Reshaping a minibinder against ribosomal protein bS6

A lone tryptophan, set in a beta strand, was the most distinctive residue of the site studied here. It belonged to bS6, a protein of the bacterial small ribosomal subunit, and shared the site with aliphatic strand residues, several charged side chains and neighboring loops. The binder was a helical miniprotein of 94 residues. All structures and binding outcomes below came from computation, and none was measured.

Target sequence: MRRYETIFIVRPNIAEDEIEAITGKATATIEGDGGIIFRINNWGLKKLAYLIKKESQGYYVYVDYAGVPASVAEIERIFRIDDRVLKYLTVKLSDSCDPEKVKEQLANAEPEAVPDDENIEDEESETANEE

Starting binder sequence: GLLEKVERIIRILKEVLKSPSKIAAGLNTQQRHKLRVTIMAIQSDPEIEKRGDKLQKFLTEFNTSKDVKEKERLLKKMLKLMKEIREILKRAAQ

Structure prediction before any mutation:
């Protein structure tokens, strides 16, 4: 199995249980193909750099997993046709992944803070005079 | 805005390129997050979307390469592409 990160952005006014349902479809697809979910982090509402489907904000969800390319293709298809999903990005982290070693590494690693440097605060200080 | 994010990525890539040990270590979590978000923003702009797709591909190759020389080549490709995007964004702002 390969290791992937997928980020997807959900419309800002979507109920939490709907966000969980979207996430659950993706994780069920990954696990259904024999993949393993290492982490799901809800990074929360953030200001977007460009309007996407007329939204200026979006709810970021991060998924770190082991899987196969077919699972990535299917979850991206699901996101593509779902109007609640504004954008998504998958990056392969490794061509080969031993899930037990990854779990061990994550358990032993000091948790890095969820990145929040893309918050409104950072964008406002840099763009206030250029709009 | 996007130009500011692109300039930040240019600085990050230059910092990583300073030494073979930084190249071999790759991007840390904060650097990787900033690059991913910037790629998504680039992919949301129809004029530069394909450049964002190339950046995503180069980032994948960079992550999976075990050869420091290949990692360096990929970082330089990403840096060149980010500089091209910066110039496009600057012209659009004029």
């Amino acid at each position: 199995m390969r290791r992937y990160e997928t980020i997807f952005i959900v419309r800002p006014n979507i109920a939490e249980d709907e966000i969980e349902a979207i996430t659950g479809k993706a994780t069920a697809t990954i696990e259904g193909d024999g993949g393993i979910i290492f982490r799901i982090n809800n990074w929360g509402l953030k200001k977007l750099a460009y309007l996407i489907k007329k939204e200026s904000q979006g709810y970021y969800v991060y998924v770190d997993y082991a899987g196969v390319p077919a699972s990535v293709a299917e979850i991206e298809r699901i996101f593509r046709i779902d109007d609640r999903v504004l954008k998504y990005l998958t990056v392969k982290l490794s061509d080969s992944c031993d899930p037990e070693k990854v779990k061990e590494q994550l358990a032993n690693a000091e948790p890095e803070a969820v990145p929040d440097d893309e918050n409104i605060e950072d964008e406002e200080s840099e763009t206030a005079n250029e709009e | 805005g996007l130009l500011e994010k692109v300039e930040r990525i240019i600085r990050i890539l230059k910092e990583v390129l300073k030494s073979p040990s930084k190249i071999a270590a790759g991007l840390n979590t904060q650097q990787r997050h900033k690059l991913r978000v910037t790629i998504m923003a680039i992919q949301s702009d129809p004029e530069i979307e394909k450049r964002g797709d190339k950046l995503q591909k180069f980032l994948t190759e960079f992550n999976t390469s075990k050869d420091v020389k290949e990692k360096e080549r990929l970082l330089k490709k990403m840096l060149k592409l980010m500089k091209e995007i910066r110039e496009i964004l600057k012209r659009a702002a004029q």

In the starting model, binder helix 3 lay across the target's strands. Its His33 rested on the tryptophan, Trp43, its Met40 reached target Ile7, Ile9 and Leu89, and its Arg32 and Arg36 both paired with target Glu5. Binder helix 4 followed the target from Leu89 to Asp95. Each candidate was made from, and compared with, the best design so far, called the parent sequence.

The first candidate carried p.Ser44Glu, which the model suggested left affinity lower than before. Binder Ser44, at the end of helix 3, had packed against target Ile52. With glutamate there, no reliable pose emerged, so the contacts could not show why, and serine stayed.

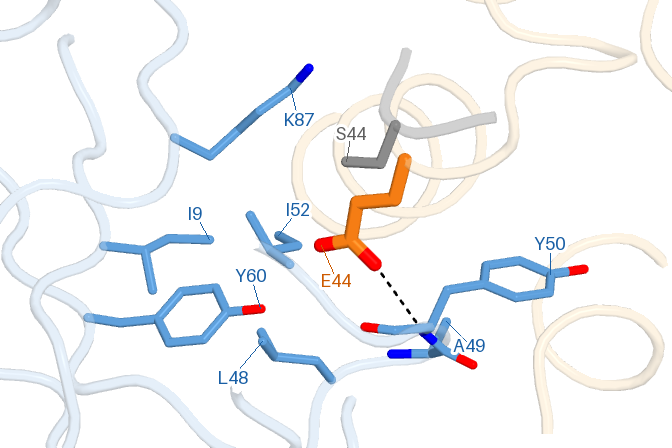
The p.Ser44Glu substitution near target Tyr50, Ile52 and Lys87, with the old side chain gray, the new one orange and target residues blue. In every panel, a dashed line is a polar contact in that particular model; a bond that most other predictions lack is treated as absent in the text.

The predicted outcome of p.Thr60Ser for engagement of the target was a large improvement. In binder helix 4, threonine had only leaned on target Lys92. Serine kept that contact and added a hydrogen bond to the Lys92 backbone as the pose shifted. Removing a methyl group while keeping the hydroxyl may have let the helix settle against the strand. This candidate became the parent sequence.

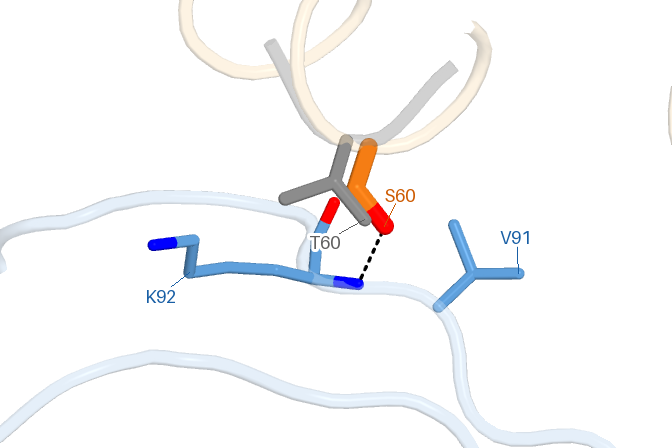
The p.Thr60Ser substitution beside target Val91 and Lys92.

After p.Ser44Asn, computed binding was tentatively reduced. Binder Ser44 now rested on target Tyr50, and asparagine added packing on target Ile52 and a hydrogen bond to the backbone of target Leu51. However, binder Met40 lost touch with target Tyr88. The larger side chain may have gained its contacts at a neighbor's expense, and it was dropped.

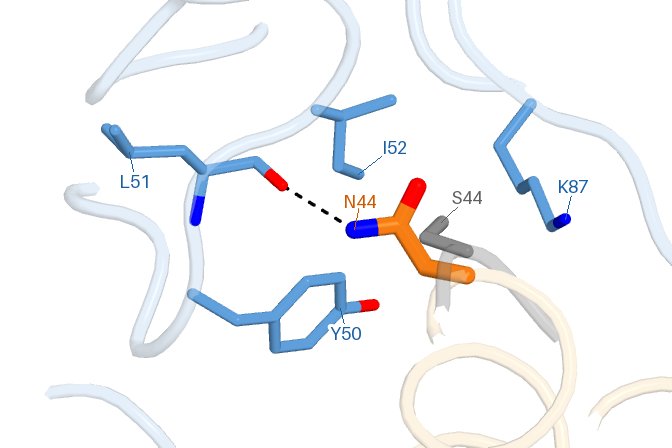
The p.Ser44Asn substitution among target Tyr50, Leu51 and Ile52.

Applied to the current parent sequence, p.Ser44Glu again lowered modelled affinity. Glutamate touched target Ile52 as well as Tyr50, and in a shifted pose binder Arg32 and Arg36 picked up packing on target Leu93 and Val91, respectively. Those gains did not explain the loss. Both replacements for serine were larger and polar, which suggested that this spot tolerated such groups poorly.

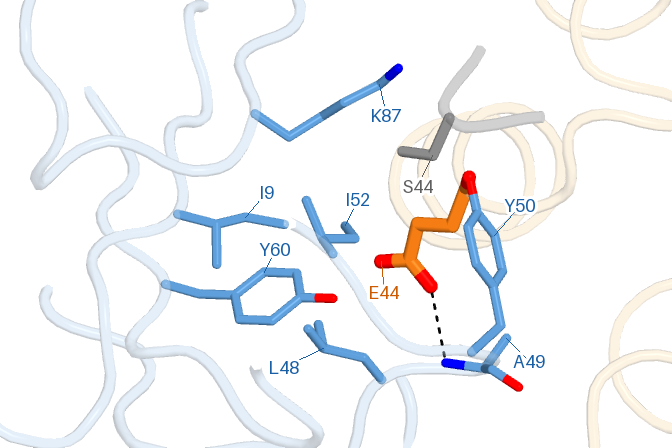
The p.Ser44Glu substitution with target Tyr50, Ile52 and their neighbors.

The outcome of p.Gln56Phe was a predicted loss. Glutamine in binder helix 4 had packed on target Leu89 and hydrogen-bonded to the backbone of target Thr90. The ring reached both Leu89 and Val91 but could not make that bond, and the pose moved, trading other contacts. Extra hydrophobic surface apparently did not compensate for leaving a backbone group without its partner, so glutamine remained.

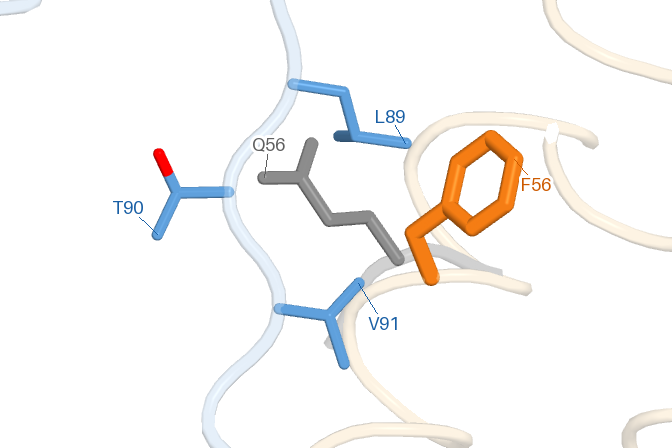
The p.Gln56Phe substitution beside target Leu89, Thr90 and Val91.

With p.Arg11His + p.Lys34Ala, predicted binding was essentially unchanged. Arg11 in binder helix 1 had grazed target Glu126 and Thr127, and Lys34 in helix 3 had packed on target Ile120. Neither replacement held a steady contact. These links to the target's acidic tail seemed dispensable, and the parent sequence stood.

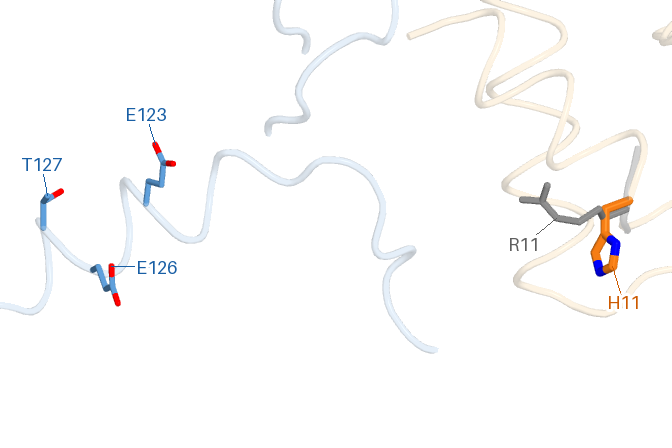
The p.Arg11His substitution near target Glu123, Glu126 and Thr127.

The model suggested that p.Leu2Tyr + p.Arg86Lys raised affinity. Near the binder's N terminus, leucine had only brushed target Tyr50, whereas tyrosine packed on target Leu48 and Ala49 and hydrogen-bonded to the Lys47 backbone. In binder helix 5, lysine gave up arginine's salt bridge to target Glu131. The pose also shifted, and among other exchanges binder His33 gained a hydrogen bond to target Glu5. Tyrosine offered a plausible explanation, but neither substitution was tested alone, and both were carried forward.

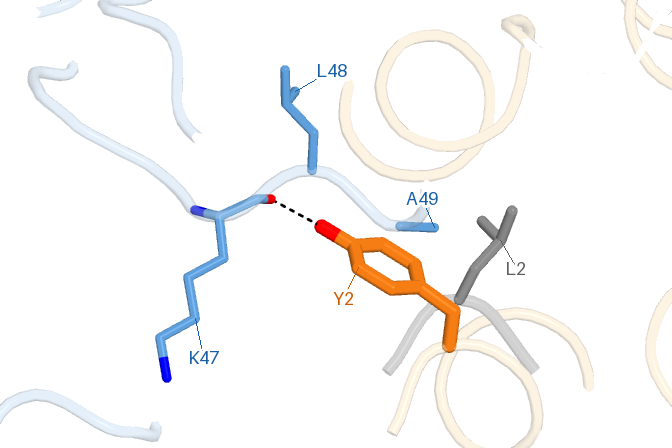
The p.Leu2Tyr substitution near target Lys47, Leu48 and Ala49, with the old binder laid onto the new pose.

The expected outcome of p.Asp45Leu + p.Thr64Tyr was a large loss. In the binder loop after helix 3, leucine touched target Tyr50 as aspartate had. In helix 4, threonine had met target Lys92, Ser94 and Asp95, but tyrosine kept only Lys92. Binder His33 also lost a hydrogen bond to target Tyr62. The ring may have been too bulky, or the loop may have needed aspartate. The pair was discarded with that question open.

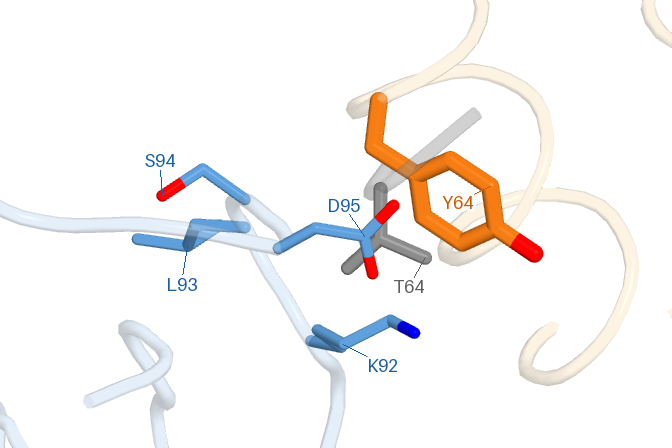
The p.Thr64Tyr substitution beside target Lys92 through Asp95.

Computed binding after p.Arg32Asn was sharply reduced. Arginine in binder helix 3 had formed a salt bridge with target Glu5 and packed on target Leu93. The asparagine candidate could not be placed with confidence. A short, neutral amide presumably supplied neither the reach nor the charge needed, and arginine was retained.

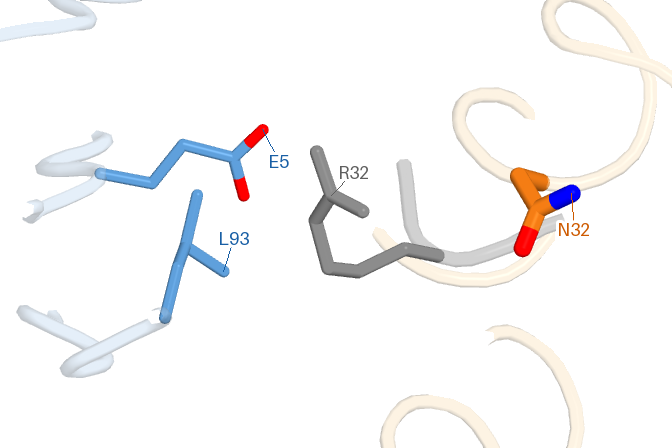
The p.Arg32Asn substitution near target Glu5 and Leu93.

For p.Arg36Met, the model pointed to higher affinity. One turn along the same helix, this arginine had also paired with target Glu5 and had hydrogen-bonded to the backbones of Glu5 and target Leu89. Methionine gave up those bonds and packed on target Ile7, Leu89 and Val91, while binder Gln56 regained its bond to the target Thr90 backbone. A flexible, uncharged chain probably suited this hydrophobic patch better, since burying a charge is costly and binder Arg32 already served Glu5. Methionine entered the parent sequence.

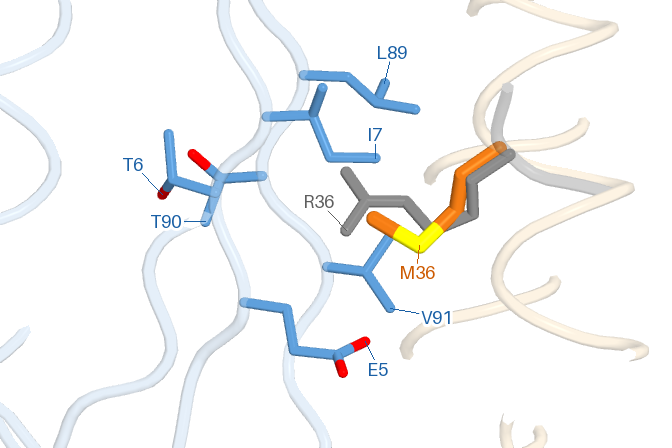
The p.Arg36Met substitution among target Glu5, Ile7, Leu89 and Val91.

The predicted outcome of p.Arg8Gln was no real change. Arginine in binder helix 1 had made only glancing contact with target Asp117 and Glu118, and glutamine made none that persisted. So loose an attraction apparently counted for little, and the substitution was not kept.

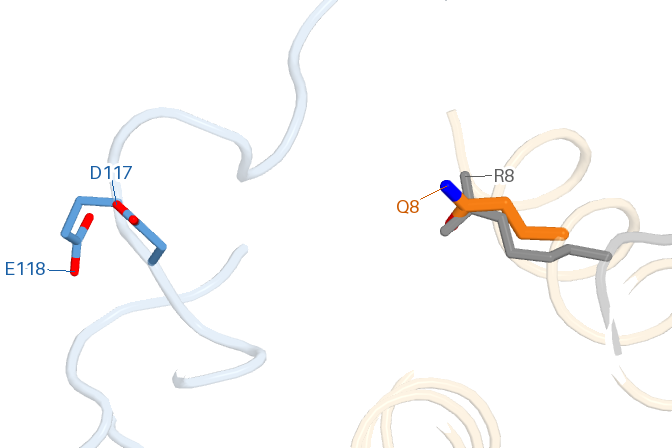
The p.Arg8Gln substitution near target Asp117 and Glu118.

Modelled binding after p.Lys34Leu was likewise about the same. Binder Lys34 had no lasting target contact by this stage, and leucine merely skimmed target Asp116. An acidic neighbor offered little for a hydrophobic chain to pack on, and lysine stayed.

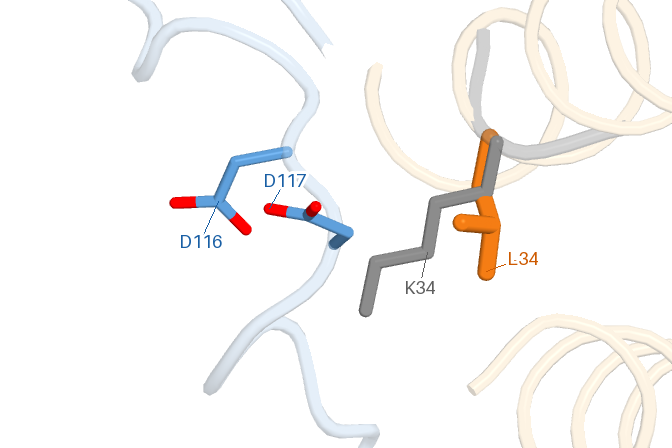
The p.Lys34Leu substitution near target Asp116 and Asp117.

The model suggested that p.Glu49Tyr left affinity higher than before. Glutamate in binder helix 4 had formed a salt bridge with target Lys87, while tyrosine had no steady target contact, so local contacts did not explain the gain. The pose shifted: binder Met36, Ser44 and Asp45 gained packing on target Glu5, Ile52 and Tyr50, respectively, while binder Val37 left target Trp43 and other contacts lapsed. The benefit may have been indirect, and this candidate became the parent sequence.

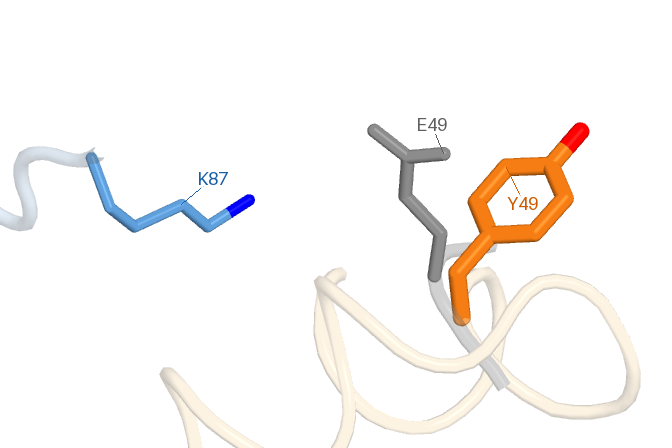
The p.Glu49Tyr substitution near target Lys87.

The computed outcome of p.Glu7Gln was no appreciable change. Neither side chain at this position in binder helix 1 engaged the target consistently, so removing the charge broke no interface contact. It was not adopted.

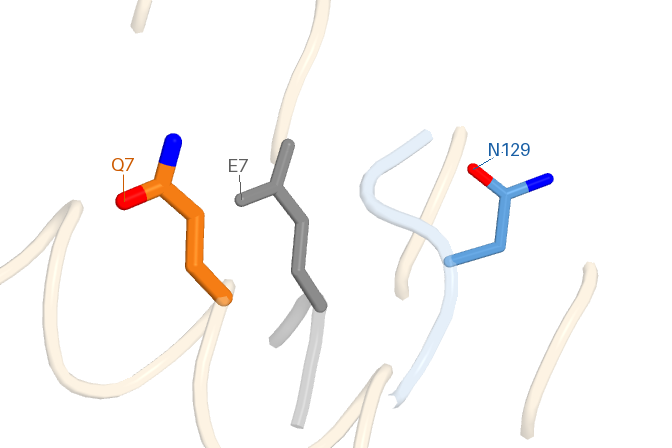
The p.Glu7Gln substitution with target Asn129.

Predicted binding after p.Glu4Val also stayed level. Like glutamate, valine in binder helix 1 found no regular partner on the target, so its hydrophobic surface presumably went unused. The parent sequence kept glutamate.

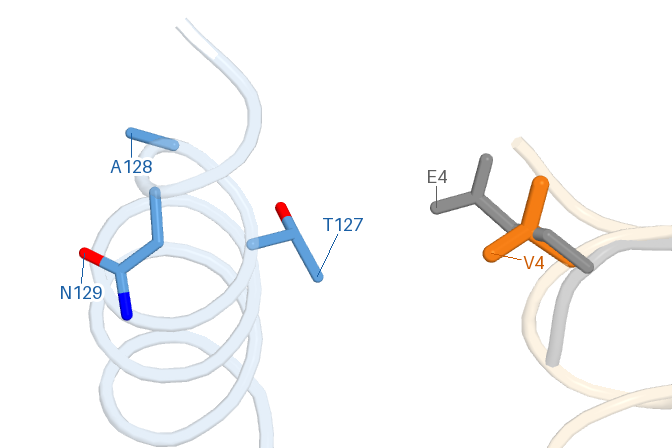
The p.Glu4Val substitution with target Thr127, Ala128 and Asn129.

According to the model, p.Arg32Pro + p.Asp45Pro left affinity far lower. Binder position 32 lost its salt bridge to target Glu5 and its packing on Leu93, position 45 lost target Tyr50, and the pose moved. Proline lacks a backbone amide hydrogen and may also have distorted helix 3. The result agreed with the earlier loss on replacing Arg32, though the two prolines could not be judged separately. Neither was kept.

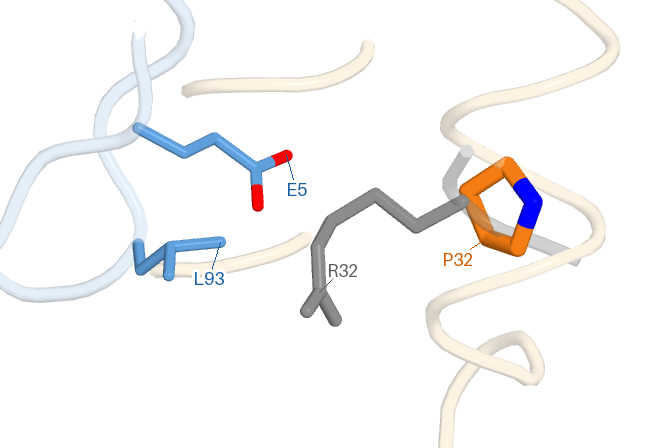
The p.Arg32Pro substitution near target Glu5 and Leu93.

The predicted outcome of p.Glu4Lys + p.Ser60Tyr was a large loss. Lysine at binder position 4, previously out of contact, touched target Asp122. Tyrosine at position 60 packed on target Val91 and Lys92 but forfeited serine's hydrogen bond to the Lys92 backbone. A ring may have been too large where even threonine had fared worse than serine, although this pair did not isolate it. The parent sequence was retained.

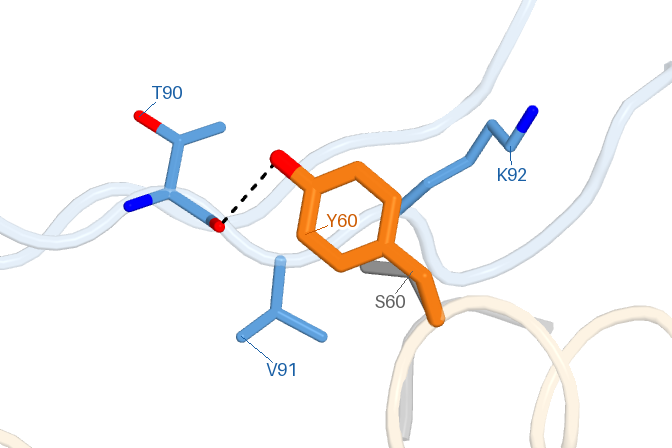
The p.Ser60Tyr substitution beside target Thr90, Val91 and Lys92.

After p.Glu4Lys + p.Thr64Val, expected binding was roughly unchanged. Binder Lys4 held no steady contact, and valine, similar in shape to threonine, preserved the packing on target Lys92, Ser94 and Asp95. The hydroxyl at binder position 64 therefore seemed unnecessary. Tolerance of Lys4 here also pointed to Tyr60 as the likelier cause of the preceding loss. The pair was not carried forward.

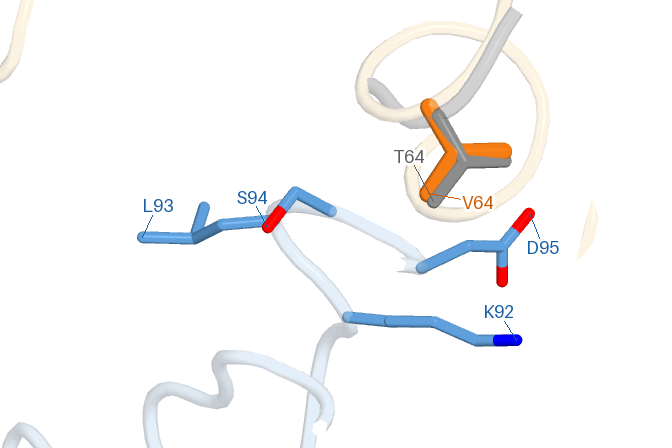
The p.Thr64Val substitution beside target Lys92 through Asp95.

The model suggested that p.Glu4Gln + p.Gln30Glu left affinity about where it was. Binder position 4 remained out of contact, and glutamate in helix 3 lost the faint touch that Gln30 had made on target Ala113. Both positions appeared peripheral, and the parent sequence stood.

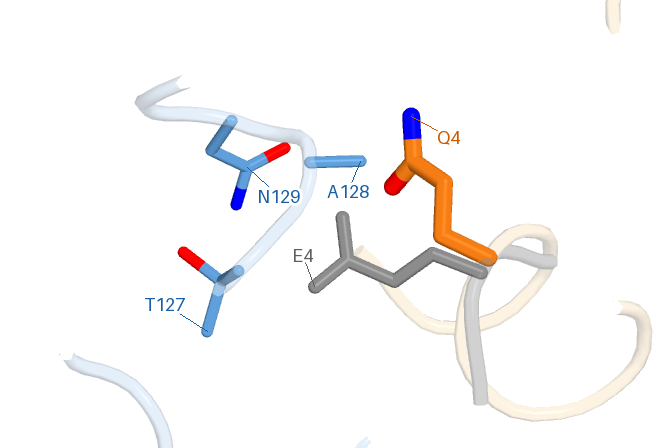
The p.Glu4Gln substitution with target Thr127, Ala128 and Asn129.

The best design overall carried p.Leu2Tyr + p.Arg36Met + p.Glu49Tyr + p.Thr60Ser + p.Arg86Lys. It was predicted to bind far better than the starting design, with a confidently modelled interface.

Final binder sequence: GYLEKVERIIRILKEVLKSPSKIAAGLNTQQRHKLMVTIMAIQSDPEIYKRGDKLQKFLSEFNTSKDVKEKERLLKKMLKLMKEIKEILKRAAQ

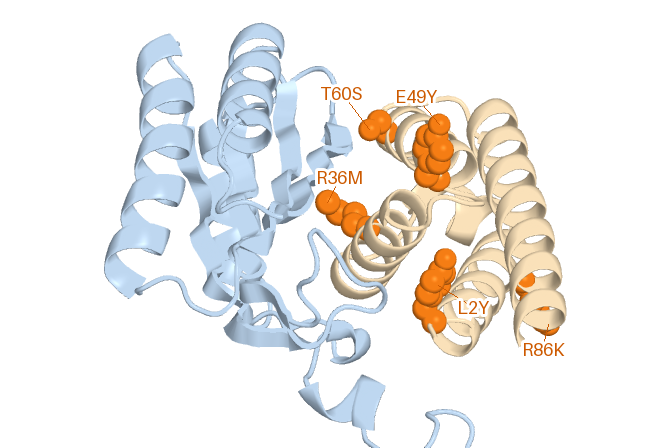
The whole final complex, with the target pale blue, the binder pale orange and side chains that differ from the start as orange spheres.

For this target, the predictions favored a hydrophobic center with well-placed polar groups around it. Binder Met36, Ile39, Met40 and Leu59 covered the patch formed by target Ile7, Ile9, Leu89 and Val91, with methionine preferred to arginine at position 36. Target Glu5 was best served by a long, positive side chain, binder Arg32. Binder His33, never varied, also bonded to Glu5 while resting on target Trp43 and Tyr62. Along the target's Thr90 to Lys92 stretch, the models favored hydrogen bonds to the backbone, supplied by binder Gln56 and a small Ser60 and accompanied by Asn63. Threonine or valine fitted at binder position 64.

At the target loop spanning Ala49 to Ile52, the favored arrangement had binder Tyr2, a small Ser44 and Asp45, though Tyr2 and Asp45 were never tested alone. Tyrosine was preferred at binder position 49 without a direct contact to account for it. The predictions argued against replacing binder Arg32, placing larger polar residues at 44 or putting phenylalanine at 56. On evidence from paired substitutions, they also argued against tyrosine at 60 or 64 and proline at 32 or 45. Adjusting binder charges near the target's acidic tail brought no predicted gain.